The surface covered by this antibody Fv lay on a NIPSNAP family protein from Microbacteriaceae. It comprised a strand with backbone groups available for hydrogen bonding, helices bearing aromatic and charged side chains, and neighboring loops.

Target sequence: MITIHLRYQIDPEQLDTFTEYGRRWIRLVNRLGGDHHGYFLPAEGDNDEAFALFSFPSLAAYEQYRRAAETDQECIDAYELVRGTGCIVRFERRFQTPLFGDAAVMGEPA

Starting design: VH: EVQLVESGGGLVQPGGSLRLSCAASGFFSLFNYSHWVRQAPGKGLEWVASIRLSGSSTSYADSVKGRFTISADTSKNTAYLQMNSLRAEDTAVYYCARDNWDGFVTVVIIGAFLYWGQGTLVTVSS VL: DIQMTQSPSSLSASVGDRVTITCRASQSIYYALAWYQQKPGKAPKLLIYSASNLHSGVPSRFSGSRSGTDFTLTISSLQPEDFATYYCQQDYDYIYTFGQGTKVEIK

Backbone model:
């Protein structure tokens, strides 16, 4: 299991556009065999920082996802939503091993 | 390591045509952008054109619109600049450049030109 | 179109001096600005991206900052190898505009 952690620097004046970008990518990653854990938008503190996390079973599965996305019209449209608008200035990508909570542990307080 | 090599420059008469090539080595993605930037002798840098390597998005400087065409051949990892109706003011060193959009780099920088070739000289003179 | 006004067009300084170069954008470009160094006969190289982030391998004497639409490249202690021409470039849209350049000469 590998989790991709994205940290974005965005234009705060274009948060609505970035939110639509995020909504599209949540669905697109899931459709292309991933497990998207969500976008995390500015709330308190810095107003230009956002995060996203999603997982694949392996780096090989992630590579297959990247290849599929390159020719997928919905993925192209989602990327072009922000290209040439200055909405996303840059982002950082890290590949990490996830440590998720156990489902039994999350139900424990009962 | 990404390396870019331009070719196709030379001497041409006004009204003539040239086709520049930018051959790239190393990893690429269809999300990558390839750019042409020119520099007239003793002058500054001027962006000329950009293409997303899939071919789905192109942009041009006003000074070259209608005369220059940017294209890409992903099977050869090569971008091209077709220059028609050349003028004396098109005389410059032409650089190709690329961003770092791939699926595995840690930092993706939107819009910045990370990789540059060494340039190819185009001289437009009678 | 976004215009980038860079100043000065040239300057001379001694080794060890603090050098400041500015670019002004004709409209808000947020932090979407890069700085490049070009030495004679060479291709440009990226110094700073997103207004203030040093590209990998760039010496820490280089820094960038933003105040509104004004952007500054600073060399805190000029070295002999910093003799070059410096360009800003906006990367806010599909039309990438460079400043006209600043030539830094070492006395």
């Amino acid at each position: 299991m590998i989790t991709i952690h994205l940290r974005y620097q965005i234009d705060p004046e274009q948060l609505d556009t970035f939110t639509e970008y995020g909504r599209r990518w949540i669905r697109l990653v899931n459709r292309l065999g991933g497990d998207h854990h969500g976008y995390f938008l500015p709330a308190e503190g810095d107003n230009d920082e956002a995060f996203a996390l999603f997982s694949f079973p392996s780096l090989a599965a992630y590579e297959q996802y990247r290849r599929a996305a390159e020719t997928d019209q919905e993925c192209i449209d989602a990327y072009e939503l922000v290209r040439g608008t200055g909405c996303i200035v840059r982002f950082e990508r890290r590949f990490q091993t996830p440590l998720f909570g156990d489902a039994a542990v999350m139900g424990e307080p009962a | 390591e990404v390396q870019l090599v331009e070719s196709g420059g030379g001497l041409v008469q006004p009204g003539g045509s040239l086709r520049l090539s930018c051959a790239a080595s190393g990893f690429f993605s269809l999300f990558n952008y390839s750019h042409w930037v020119r520099q007239a002798p003793g002058k500054g840098l001027e962006w000329v054109a950009s293409i997303r390597l899939s071919g789905s998005s192109t942009s041009y400087a006003d000074s070259v619109k209608g005369r220059f065409t940017i294209s890409a051949d992903t099977s050869k990892n090569t971008a091209y600049l077709q220059m028609n109706s050349l003028r004396a003011e098109d005389t410059a060193v032409y650089y190709c450049a690329r961003d770092n959009w791939d699926g595995f780099v840690t930092v993706v920088i939107i819009g910045a030109f990370l990789y540059w070739g060494q340039g190819t000289l185009v001289t437009v003179s009678s | 179109d976004i215009q980038m006004t860079q100043s000065p067009s040239s300057l001379s300084a001694s080794v060890g001096d603090r050098v400041t170069i500015t670019c002004r954008a004709s409209q808000s470009i947020y932090y979407a600005l890069a700085w490049y160094q070009q030495k004679p006969g060479k291709a440009p190289k990226l110094l700073i991206y997103s207004a203030s982030n040093l590209h990998s391998g760039v010496p820490s004497r280089f820094s960038g900052s933003r105040s509104g639409t004004d952007f500054t490249l600073t060399i805190s202690s000029l070295q002999p190898e910093d003799f070059a021409t410096y360009y800003c470039q906006q990367d806010y849209d599909y039309i990438y505009t460079f400043g006209q350049g600043t030539k830094v000469e070492i006395k």

Heavy and light chain residues are prefixed H: and L:, target residues have no prefix, and numbering is sequential along each chain. Initially, CDR-H3 paired with the strand from Val89 to Arg93. Each trial altered the working design, the best so far. All structures and outcomes are model predictions, untested by experiment.

## Trial 1

Mutating H:phenylalanine 31 to glycine and H:valine 105 to serine improved predicted binding, and both were kept. The phenyl ring had rested against Arg66, Ala69, Glu70 and Tyr79, whereas glycine only grazed Glu70. H:Ser105 retained the backbone hydrogen bond to Arg93. Removing the ring may have let neighbors settle, since H:Arg52 gained a bond to the Glu70 backbone.

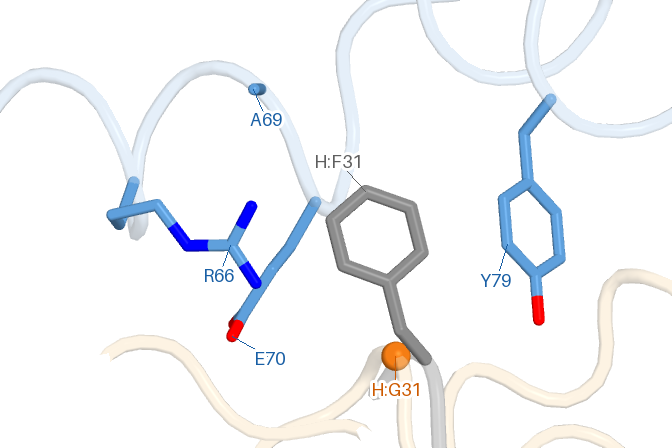
H:phenylalanine 31 (gray) to glycine (orange), with target residues Arg66, Ala69, Glu70 and Tyr79 (blue). These views use one predicted model apiece and draw its polar contacts as dashes; the text follows the consensus of the predictions, so the two can differ.

## Trial 2

H:phenylalanine 104 to tryptophan, with L:tyrosine 92 to asparagine, was computed to be favorable, and both entered the working design. Tryptophan met the same Tyr62, Glu63 and Phe95, perhaps covering them more fully. L:Asn92 gave up hydrogen bonds to Asp11, Gln14 and Gly86, while adjacent L:Asp93 gained a backbone bond with Gly84.

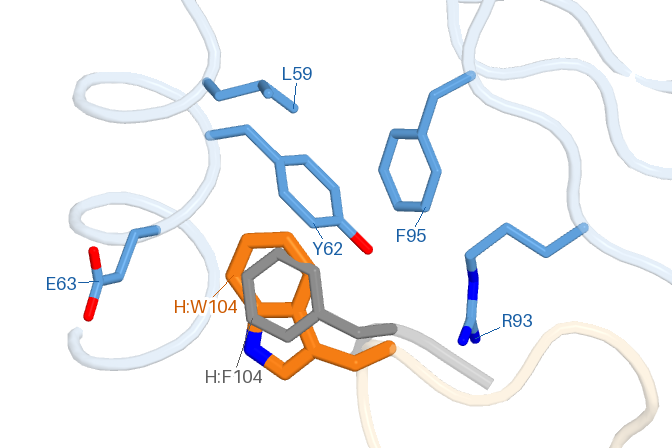
H:phenylalanine 104 to tryptophan, beside Tyr62, Glu63 and Phe95.

## Trial 3

Changing H:serine 105 to glycine and H:valine 108 to isoleucine reduced predicted binding, so neither was kept. Isoleucine preserved valine's contacts with Phe91, but H:Gly105 and H:Asp102 lost backbone bonds to Arg93. Glycine's flexibility may have loosened the loop.

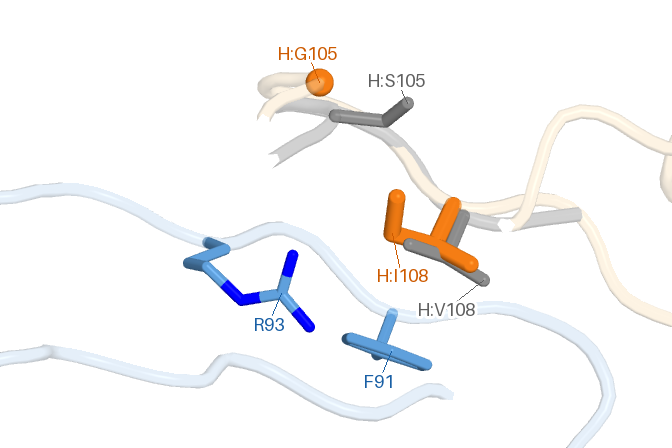
H:serine 105 to glycine and H:valine 108 to isoleucine, with Phe91 and Arg93.

## Trial 4

H:glycine 103 to serine and H:valine 107 to lysine were computed to be strongly unfavorable together and were discarded. Serine pressed against Arg66 and kept glycine's backbone bond to Tyr62, but not that to Arg93. Lysine, like valine, scarcely reached the target, while H:Ile110 lost its pairing with Val89, suggesting a disturbance along the strand.

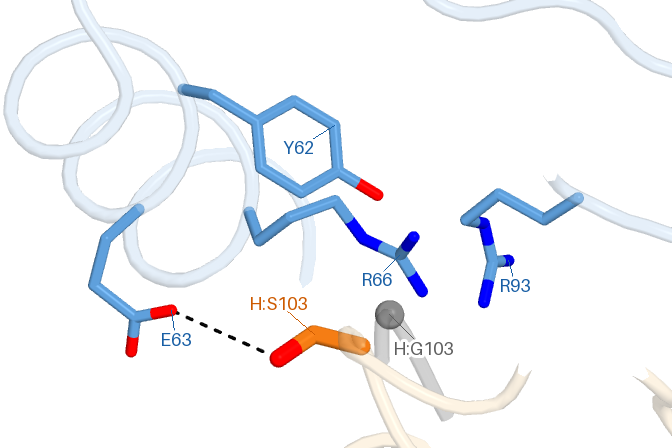
H:glycine 103 to serine, near Tyr62, Arg66 and Arg93.

## Trial 5

With H:glycine 31 to isoleucine and H:valine 108 to isoleucine, predicted binding improved, and both were carried forward. H:Ile31 recovered packing against Glu70 and Tyr79 with less bulk than the original phenylalanine. H:Ile108 engaged Phe91 as valine had. The recovered packing is a plausible explanation, although neither mutation was tested alone.

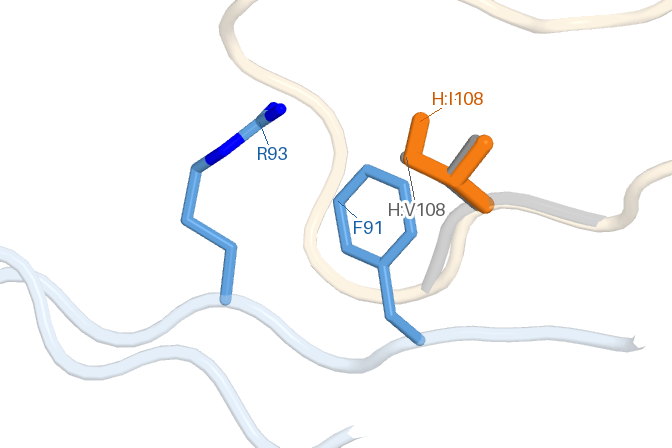
H:valine 108 to isoleucine, with Phe91 and Arg93.

## Trial 6

H:arginine 52 to lysine, paired with H:serine 56 to isoleucine, reduced predicted binding and was dropped. Arginine had bonded to the Glu70 backbone and lain against Ile76; lysine made only glancing contacts, as did H:Ile56. Positive charge alone apparently could not replace arginine's reach and hydrogen bonding.

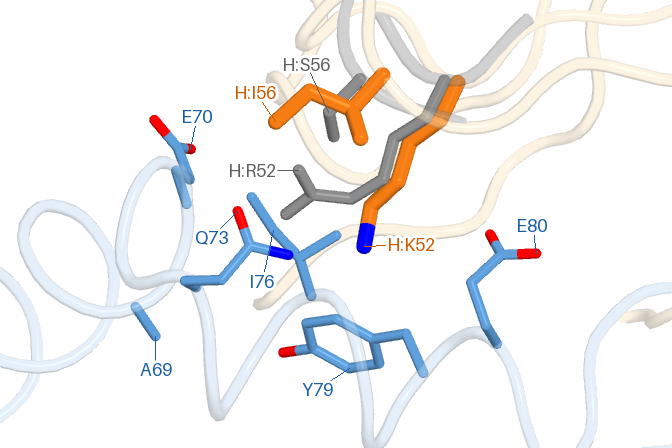
H:arginine 52 to lysine and H:serine 56 to isoleucine, near Glu70, Ile76 and Glu80.

## Trial 7

Mutating H:tryptophan 101 to phenylalanine and L:tyrosine 30 to arginine greatly reduced predicted binding, and the working design stood. Phenylalanine kept Tyr79 but exchanged Val82 and Arg83 for Phe91. L:Tyr30 had covered Gln9 through Pro12, Asp48 and Val89; arginine instead formed salt bridges with Asp11 and Glu13, probably poor compensation for the lost packing and hydrogen bonds.

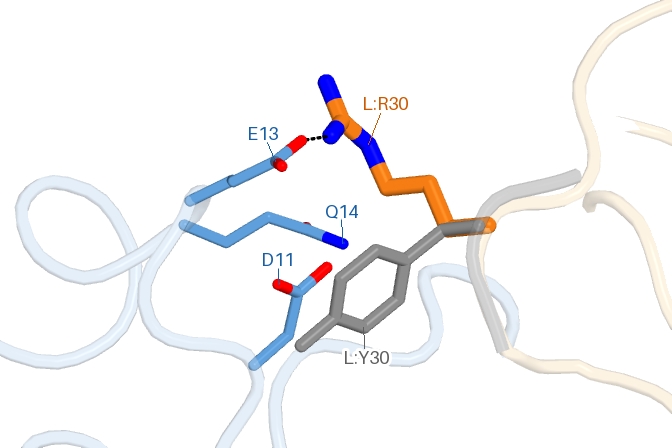
L:tyrosine 30 to arginine, near Asp11, Glu13 and Gln14, with the old binder superimposed on the new pose.

## Trial 8

H:serine 56 to threonine with H:glycine 103 to asparagine was computed to be highly unfavorable and was set aside. Threonine lost serine's faint contact with Ile76. Asparagine bonded to Arg66 but surrendered the backbone bond to Tyr62. Both replacements of H:Gly103 thus cost a backbone bond, suggesting that this turn tolerated side chains poorly.

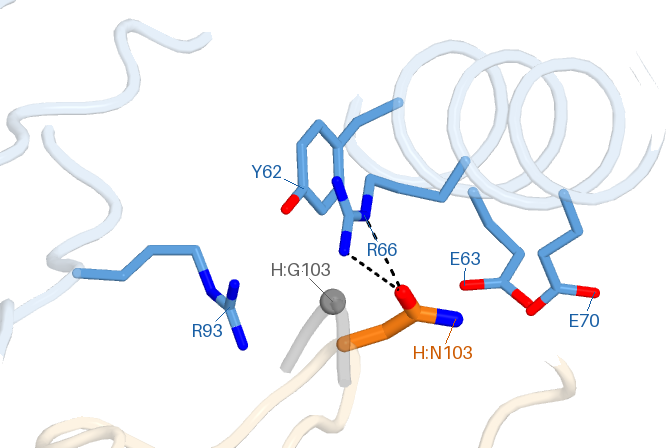
H:glycine 103 to asparagine, near Tyr62, Arg66 and Arg93.

## Trial 9

Changing L:alanine 32 to valine and L:asparagine 53 to tyrosine reduced predicted binding, and neither was retained. Both had been marginal contacts; now valine packed against Gly86 and Val89, and tyrosine bonded to Arg90. These gains did not explain the result, although elsewhere H:Arg52 let go of Glu70, and H:Trp101 of Val82.

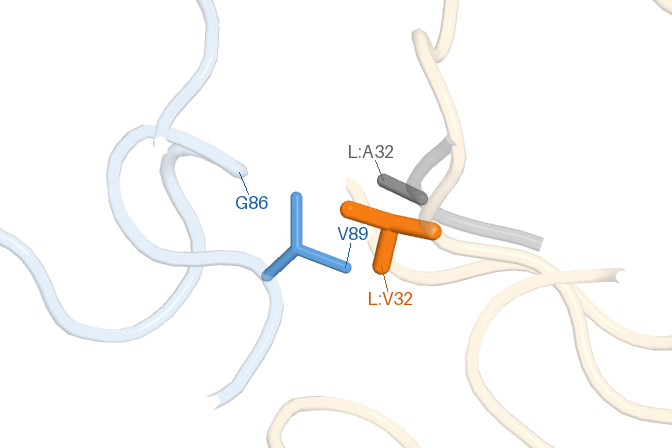
L:alanine 32 to valine, beside Gly86 and Val89.

## Trial 10

Reverting H:tryptophan 104 to phenylalanine and H:isoleucine 108 to valine was computed to be unfavorable, so the larger residues stayed. Phenylalanine still met Tyr62 and Glu63 but traded Phe95 for Arg66. Valine kept its Phe91 contacts, while H:Ile110 lost its own. Fuller coverage of the strand's aromatic rings may therefore have mattered.

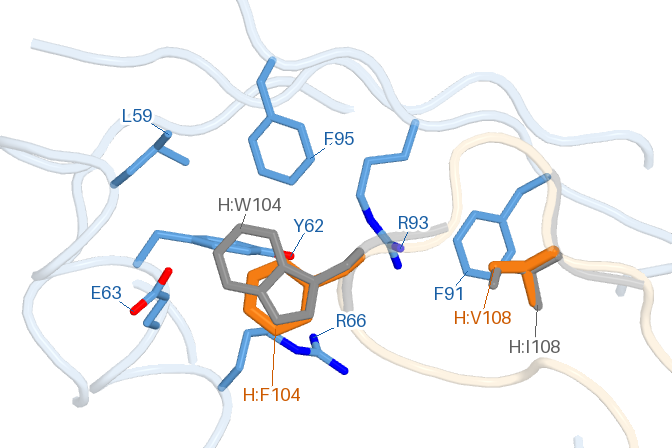
H:tryptophan 104 to phenylalanine and H:isoleucine 108 to valine, with Tyr62, Phe91 and Phe95.

## Trial 11

After H:aspartate 102 to tryptophan and L:asparagine 92 to proline, predicted binding was sharply reduced, and the pair was rejected. Tryptophan reached Trp25, Arg66 and Ala69, abandoning aspartate's salt bridge and backbone bond to Arg93. Proline, like asparagine, made little contact but may have constrained its loop.

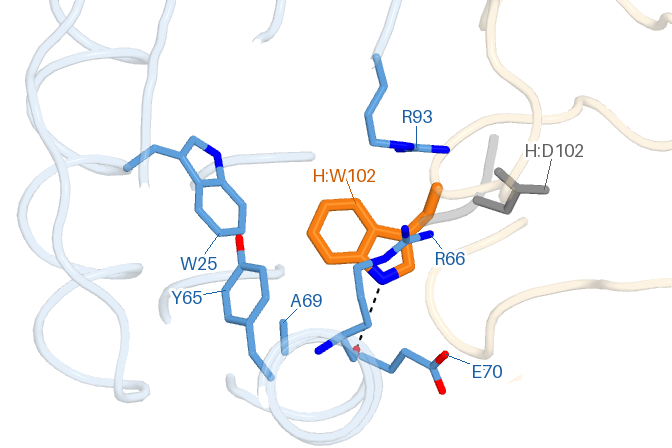
H:aspartate 102 to tryptophan, among Trp25, Arg66, Ala69 and Arg93.

## Trial 12

H:threonine 58 to isoleucine with L:asparagine 53 to tyrosine left predicted binding essentially unchanged, and neither was adopted. Isoleucine, like threonine, only brushed Arg83. Tyrosine again packed against and bonded to Arg90 without evident benefit, hinting that L:Val32 had been the liability in trial 9.

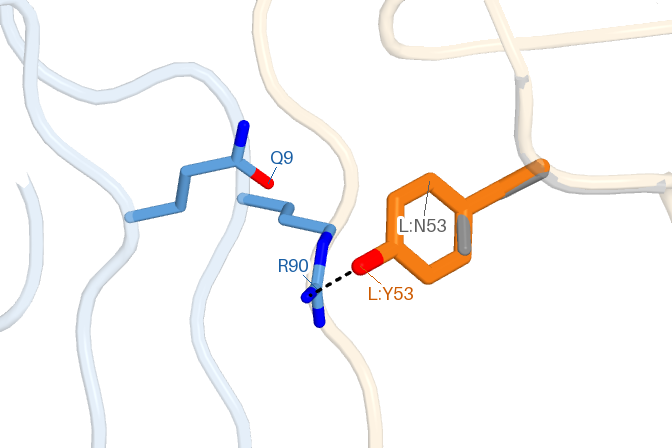
L:asparagine 53 to tyrosine, with Gln9 and Arg90.

## Trial 13

Together, H:threonine 106 to proline and L:aspartate 93 to glycine were computed to be very unfavorable and were dropped. Proline kept a backbone bond with Arg93, while glycine bonded to Arg83 in place of Gly84. Proline generally suits paired strands poorly and glycine loosens loops, so either could have contributed.

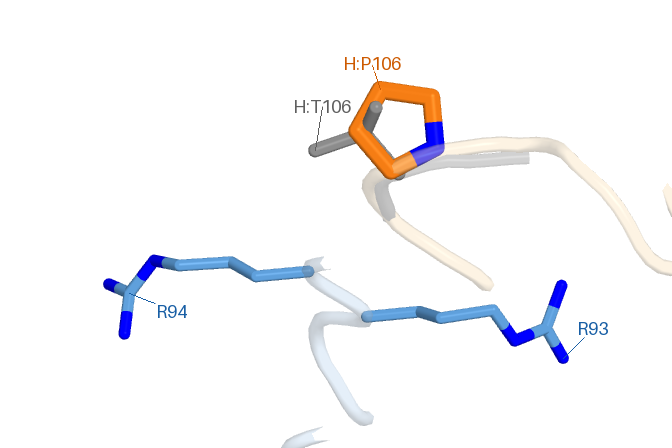
H:threonine 106 to proline, beside Arg93 and Arg94.

## Trial 14

Mutating H:arginine 52 to lysine and H:valine 107 to leucine greatly reduced predicted binding, leaving the working design as it was. Arginine had engaged Glu70 and Ile76, and valine had been peripheral. The variant could not be placed reliably on the target, so its contacts offered no explanation.

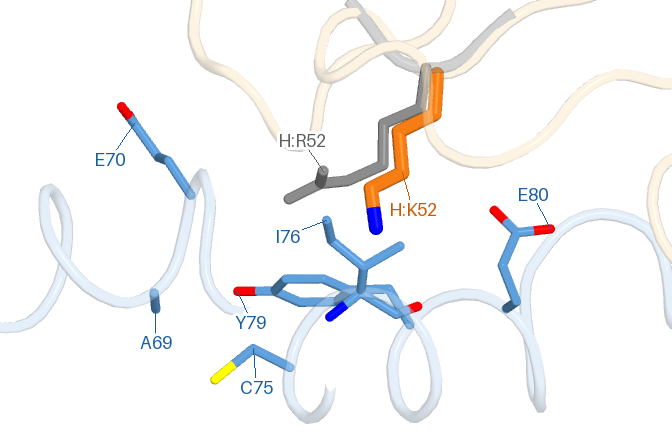
H:arginine 52 to lysine, near Glu70, Ile76 and Glu80, with the variant superimposed on the earlier pose.

## Trial 15

H:serine 105 to valine with L:aspartate 91 to tyrosine was computed to be strongly unfavorable and was not kept. Valine preserved the backbone bond to Arg93, but tyrosine lost aspartate's close contact with Gly84. H:Arg52 also moved from Glu70 and Ile76 to Glu80, suggesting a wider shift of the interface.

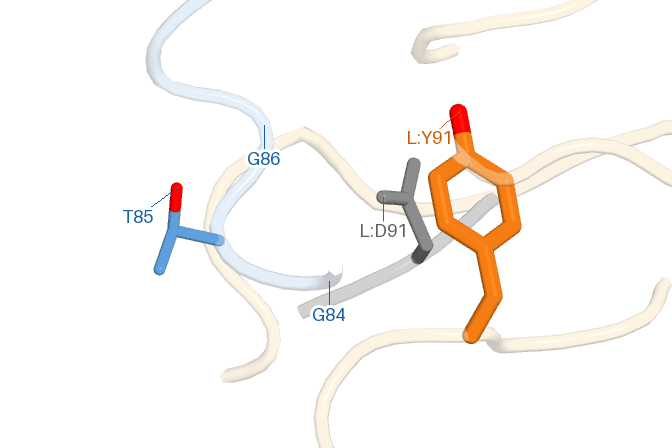
L:aspartate 91 to tyrosine, beside Gly84, Thr85 and Gly86.

## What the predictions favored

The best design emerged from trial 5, with a confidently modelled interface and predicted binding greatly improved over the start. It carried H:Ile31, H:Trp104, H:Ser105, H:Ile108 and L:Asn92.

Final design: VH: EVQLVESGGGLVQPGGSLRLSCAASGFFSLINYSHWVRQAPGKGLEWVASIRLSGSSTSYADSVKGRFTISADTSKNTAYLQMNSLRAEDTAVYYCARDNWDGWSTVIIIGAFLYWGQGTLVTVSS VL: DIQMTQSPSSLSASVGDRVTITCRASQSIYYALAWYQQKPGKAPKLLIYSASNLHSGVPSRFSGSRSGTDFTLTISSLQPEDFATYYCQQDNDYIYTFGQGTKVEIK

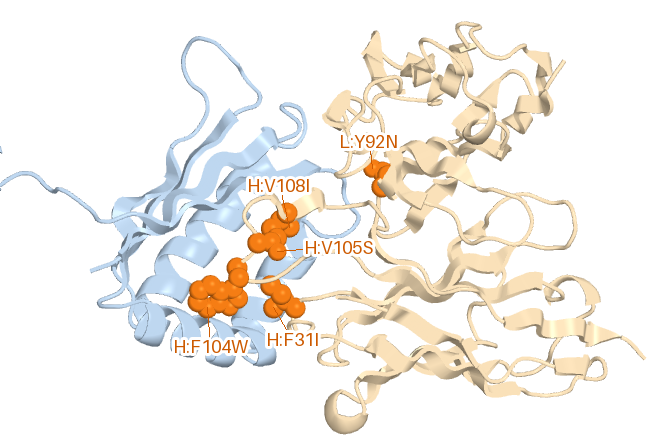
The final complex, with the target pale blue, the binder pale orange and side chains differing from the start as orange spheres.

Because mutations came in pairs, individual preferences remain inferences. The predictions favored a CDR-H3 paired with the target strand through the backbones of H:Thr106, H:Ile108 and H:Ile110, with acidic H:Asp102, unencumbered H:Gly103 and small, polar H:Ser105 gathered around Arg93. Large aromatic residues suited the flanking surfaces: H:Trp104 at Tyr62 and Phe95, H:Trp101 at Tyr79, and L:Tyr30 at Pro12 and Asp48. Aliphatic H:Ile31 and long, hydrogen-bonding H:Arg52 suited the helices near Glu70, while L:Asp91 and L:Asp93 held Gly84.

The predictions disfavored pairs that replaced H:Gly103, put glycine at H:105 or proline at H:106, shortened H:Arg52 to lysine, or added bulk at L:32 or L:91. New side-chain contacts were generally a poor trade for established backbone hydrogen bonds to the target strand.